A phenylalanine sits in a loop of this universal stress protein from Aquificota, near a strand that carries a histidine and a helix lined with leucines and lysines. The binder facing this site is a nanobody. Every structure and effect on binding described here is a model's computed estimate, and nothing has been measured.

Target: MELRRIVVCVDFSAITPKVLDWAGEEAKRFGAKVELVHVLEETMPRLAQEMLDLHTLYDKLKEVTVKKLDELKEEIEGKFGIEAETKILNGEPFDAILDYLEETKPDLVMVGAHGKKGVRRILLGSVSEKVARKSPVNVAIVKY

Starting nanobody: EVQLVESGGGLVQAGGSLRLSCVASGITSRRITMAWYRQPPGNERDWVATIYHGFILYADSVKGRFTVSRDNAKNTLYLQMNSLEPEDTATYYCWDLRSGIWGQGTLVTVSS

Numbering runs sequentially along each chain, without an antibody scheme. Substitutions are always in the nanobody, and each mutant is built on the running best and compared with it.

The first mutant is T28D/R30D in CDR1 with G54E in CDR2. None of the old residues holds a steady contact with the target. Is this a predicted upgrade or a downgrade?

Result: An upgrade, and all three substitutions carry forward. E54 rests against target F12, D30 grazes target H114 and K116, and D28 stays free. The nanobody's R98 also gains a backbone hydrogen bond to target T43. An acid plausibly suits the neighbourhood of K116 better than arginine does, but no substitution can be credited alone.

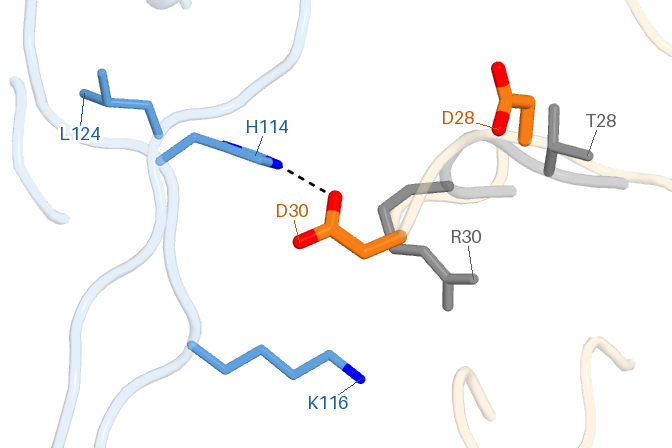
R30D and T28D with target H114, K116 and L124; in close-ups, old side chains are gray, new ones orange and target residues blue. Only one of the repeated predictions is pictured each time, with dashes for its possible hydrogen bonds; the text counts only contacts that most of the models share.

Next comes T50G/F55M/L97R. In CDR2, T50 touches target L57, and F55 lies against target F12, V64, T65 and K68. In CDR3, L97 meets target Y58 and has a backbone hydrogen bond to T43. Does the change do anything to modelled binding?

Result: Yes, it weakens it greatly, and the model finds no convincing pose. Trimming two packing side chains while putting a charge on a third probably costs too much nonpolar contact.

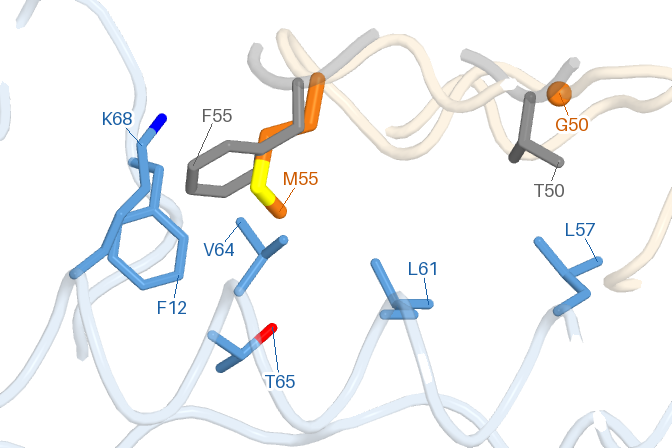
F55M and T50G with target F12, L57, L61, V64, T65 and K68.

L57F enlarges a CDR2 leucine that sits on the target helix at K60, L61 and V64. Does this mutant lose predicted affinity?

Result: Yes, affinity is lost, so leucine stays. F57 reaches the same residues, but contacts shift elsewhere. The nanobody gains packing on target L52 and A48, while W47 leaves target L57, E54 leaves F12, and the R98 bond to T43 disappears. The larger ring may nudge its neighbours out of place.

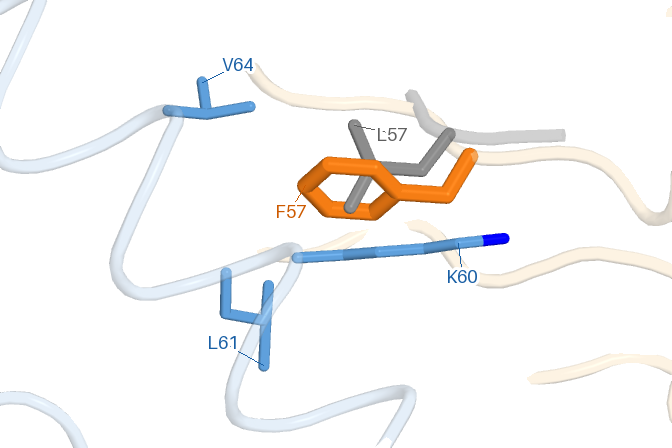
L57F with target K60, L61 and V64.

Consider R31Y/Y52A/F55Y. R31, in CDR1, touches target S13 and H114, and F55 covers target F12 and the helix. Y52, in CDR2, lies among target H38, L40, L61 and T65, hydrogen bonding to H38 and the backbone of V39 and E41. Would the mutant be expected to bind better or worse?

Result: Far worse, with no reliable placement on the target. Alanine removes both the ring and the hydroxyl of Y52, a likely cause, though the other substitutions may contribute.

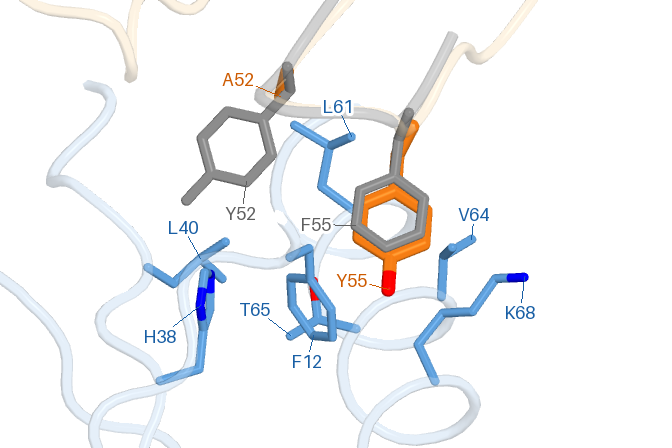
F55Y and Y52A with target F12, H38, L40, L61 and V64.

I32W/F55L/L57F alters a CDR1 residue with no steady target contact, the ring beside target F12, and the leucine on target K60, L61 and V64. Is the prediction an upgrade or a downgrade?

Result: An upgrade, and all three are kept. L55 touches target F12 and K68, F57 holds the leucine's contacts, and W32 makes no steady ones. E54 gains a backbone-to-backbone hydrogen bond with target F12 and packs against S13, although T50, Y52 and H53 each give up a contact. Since L57F was a loss alone, context matters. Perhaps the smaller residue at 55 makes room for the ring at 57, but W32 could also play a part.

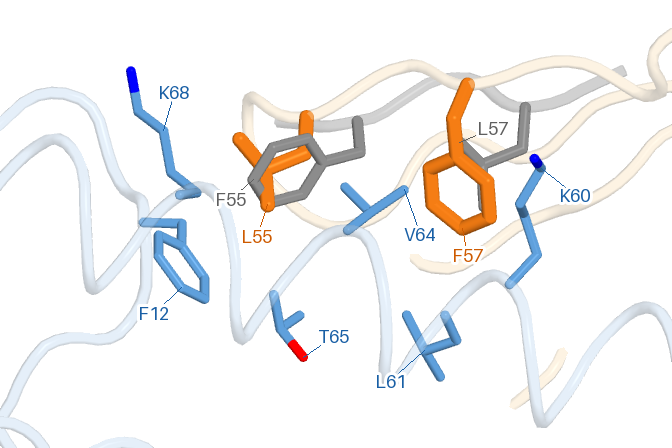
F55L and L57F with target F12, K60, L61, V64 and K68.

Now take Y52W/F57Y/L97Y. Y52 hydrogen bonds to target H38 and touches F12, L61 and T65. F57 rests on the helix, and L97 only brushes target T43 and L57. Does computed binding move at all?

Result: Yes, it weakens sharply, leaving no dependable pose. All three side chains grow, so crowding is plausible, and tryptophan lacks the hydroxyl that tyrosine can offer H38.

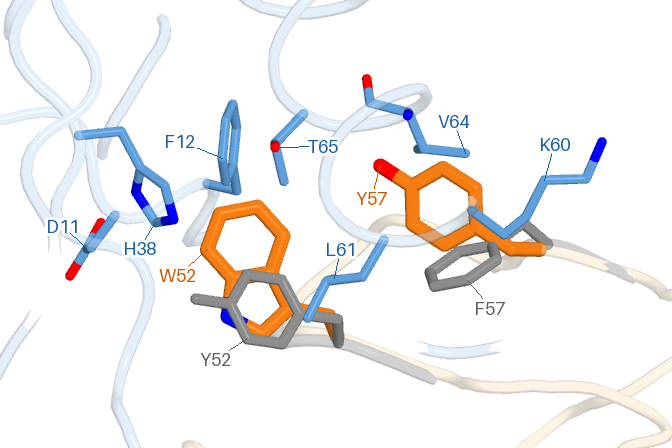
Y52W and F57Y, laid onto the earlier design's pose, with target F12, H38, K60, L61 and V64.

S99E replaces a CDR3 serine that has a backbone hydrogen bond to target R46. Is any affinity lost in the prediction?

Result: No, it is about the same, and the running best keeps its serine. E99 merely skims target P45. The hydrogen bond goes at no evident cost, which suggests that this position is peripheral.

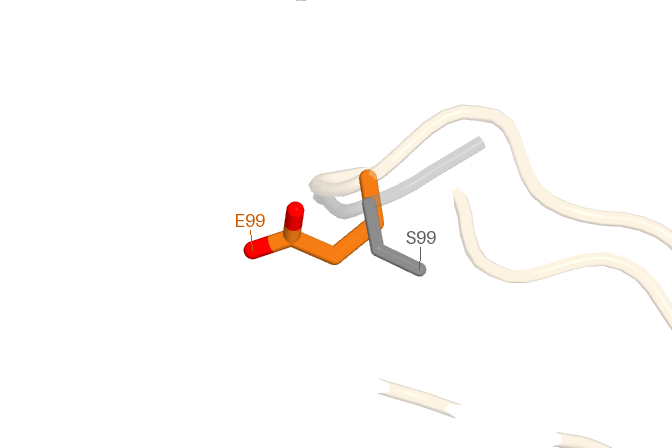
S99E, with no target residue close enough to be drawn.

In T50M/W95Y/L97N, the CDR3 tryptophan lies against target L47 and L57. T50 and L97 both graze target L57, and L97 also grazes T43. Should modelled binding be better or worse than for the running best?

Result: Much worse, and the complex cannot be placed with confidence. Tyrosine and asparagine offer the target's leucines less nonpolar surface, and methionine may not fit at 50.

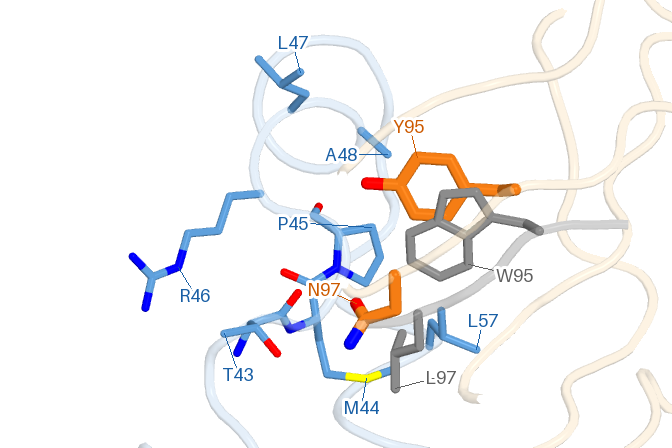
W95Y and L97N with target T43, L47 and L57.

Y52W/H53D/W95N changes the partner of target H38, a CDR2 histidine resting on target D11 and F12, and the tryptophan on target L47 and L57. Does the model see an upgrade or a downgrade?

Result: A large downgrade, without a credible pose. Aspartate would bring negative charge near target D11 and E41, and asparagine is a poor partner for leucines. Either could add to any harm from replacing Y52.

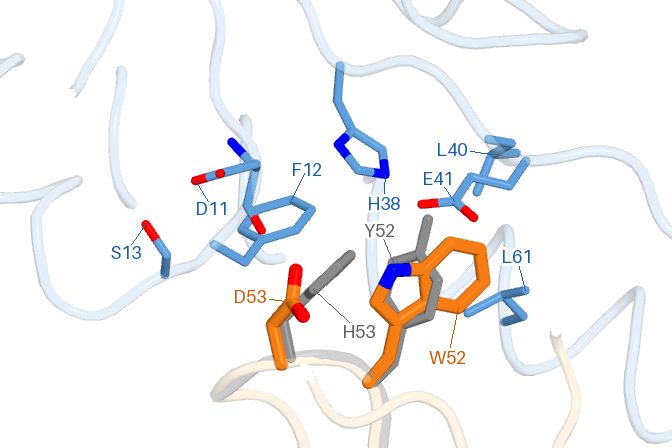
Y52W and H53D, laid onto the earlier design's pose, with target D11, F12, H38 and E41.

Then there is E54Y/W95Y/G100N. E54 touches target F12 and S13 and bonds to the F12 backbone. W95 meets target L47 and L57, while G100, in CDR3, is in faint contact with target E50. Is there any predicted effect on binding?

Result: Yes, it is much weaker. Y54 still packs against F12 and S13 but loses the backbone bond, Y95 has no steady contact, and N100 only brushes target L47. Y52 trades target T65 for L40. The losses at 54 and 95 are the likeliest explanation.

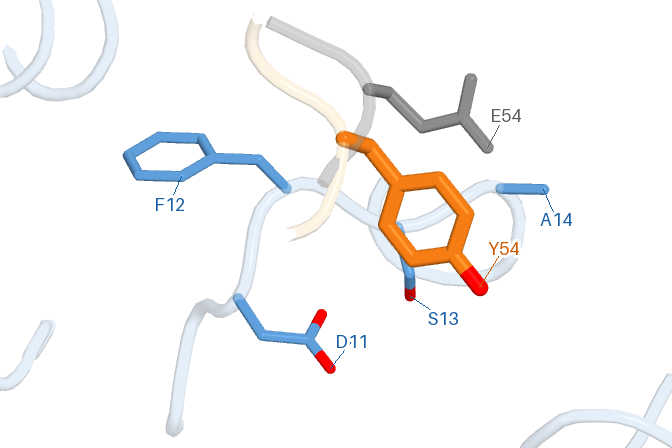
E54Y with target D11, F12, S13 and A14.

S29G/Y52F/Y58T removes the hydroxyl from the tyrosine bonded to target H38. It also shrinks S29 in CDR1, which has no steady contact, and Y58 in CDR2, which grazes target K60. Does expected affinity fall?

Result: Yes, steeply, and no trustworthy pose emerges. Phenylalanine keeps the ring but cannot form the side-chain hydrogen bond, hinting that the hydroxyl matters. The other two changes could also unsettle the loops.

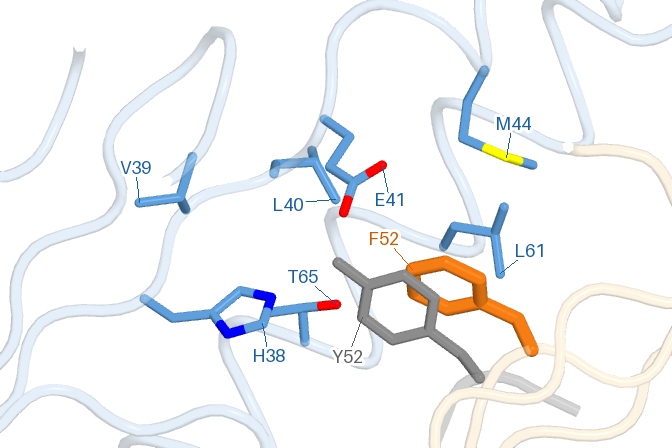
Y52F with target H38, V39, L40, E41, L61 and T65.

H53G removes the side chain that rests on target D11 and F12. Would this be predicted to bind better or worse than the running best?

Result: Better, and glycine carries forward. G53 hardly touches F12, but the nanobody's R31 now packs against target D11 and hydrogen bonds to its backbone, while D30 settles on target H114. Removing the histidine seems to let CDR1 approach, so a residue in contact can still be in the way.

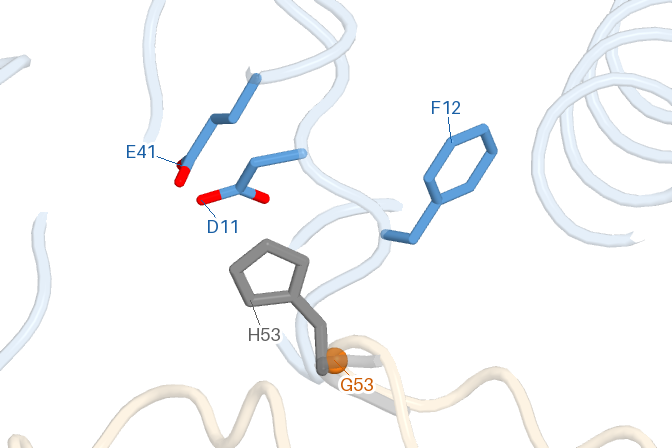
H53G with target D11, F12 and E41.

What about L55R/F57H/W95Y? L55 covers target F12, V64 and K68, F57 covers K60, L61 and V64, and W95 now meets target L54. Is it a computed upgrade or a downgrade?

Result: A severe downgrade, with no convincing pose. All three positions become more polar against largely nonpolar partners, and arginine may be repelled by target K68.

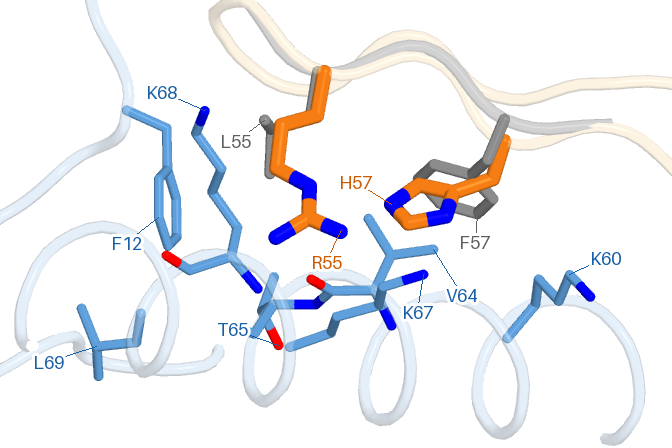
F57H and L55R, laid onto the earlier design's pose, with target F12, K60, V64 and K68.

T50N/G53Y/G100V acts on residues with little contact. T50 grazes target L57, G53 grazes target F12, and G100 has no steady partner. Does it alter predicted binding?

Result: Yes, it weakens it greatly, even though each new residue makes contact. N50 meets target L57, V100 meets M44, and Y53 lies on D11 and F12 and hydrogen bonds to E41. However, R31 loses its hold on target D11. The nanobody's Y37 also loses a bond to the backbone of target D53, and its E44 comes near that like-charged residue. Bulk at 53 may again be obstructing CDR1.

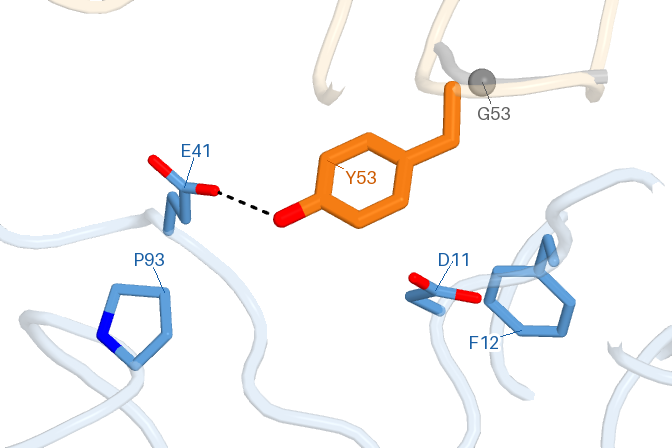
G53Y with target D11, F12, E41 and P93.

Y52W/S99M/G100W enlarges the tyrosine beside target F12, H38, L61 and T65, along with two CDR3 residues that lack steady contacts. Is modelled affinity lost?

Result: Yes, heavily, and the model cannot settle on a pose. Every mutant carrying W52 has fared this way, suggesting a poor fit, though it never appears alone.

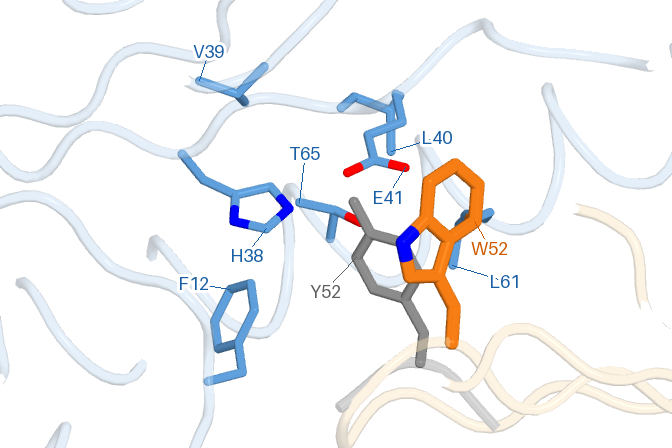
Y52W with target F12, H38, L40, L61 and T65.

Y52F/G53Y/W95F changes the tyrosine bonded to target H38, the glycine near target F12 and the tryptophan on target L54. Is binding expected to be better or worse?

Result: Far worse, with no reliable pose. The mutant drops a hydroxyl, refills position 53 and shrinks the ring at 95, and any of these could be responsible.

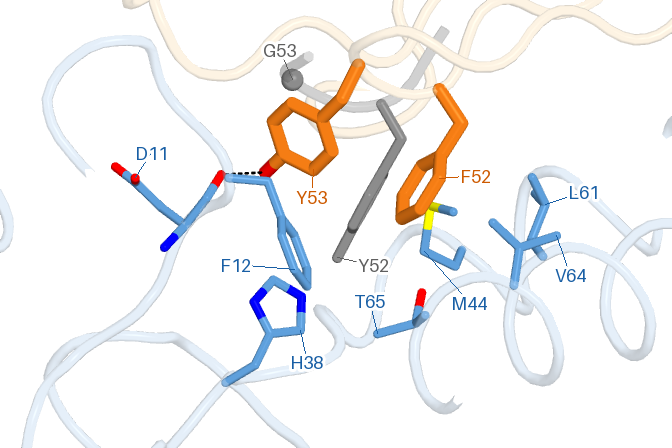
Y52F and G53Y with target D11, F12, H38 and L61.

The best design overall is T28D/R30D/I32W/H53G/G54E/F55L/L57F. It has a confidently modelled interface and is predicted to bind far better than the starting nanobody.

Final nanobody: EVQLVESGGGLVQAGGSLRLSCVASGIDSDRWTMAWYRQPPGNERDWVATIYGELIFYADSVKGRFTVSRDNAKNTLYLQMNSLEPEDTATYYCWDLRSGIWGQGTLVTVSS

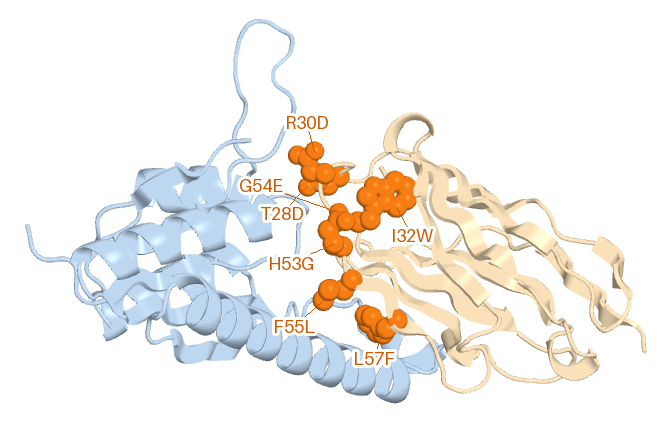
The final complex, with the target pale blue, the nanobody pale orange and side chains that differ from the start as orange spheres.

The predictions favor a binder that surrounds target F12 and covers the nearby helix with nonpolar side chains. They favor tyrosine at nanobody position 52, hydrogen bonded to target H38, and tryptophan at 95 against the target's leucines. Every mutant replacing either fares far worse, though always with other substitutions present. Leucine at 55 and phenylalanine at 57 cover target F12, K60, L61, V64 and K68, but F57 is favored only in the company of L55 and W32. Framework residues Y37, W47 and W102 extend the cover across target L52 to K60.

Around the target's loops, the predictions favor glycine at 53, apparently leaving R31 room to reach target D11, and E54 with its backbone bonded to F12. R31 and R98 form salt bridges with target E41, while D30 meets H114 and the backbone of G115. The changes to avoid, judging mostly from combined substitutions, are bulk or negative charge at 53, polar or charged groups at 55 and 57, smaller side chains at 95, and new contacts that displace existing hydrogen bonds.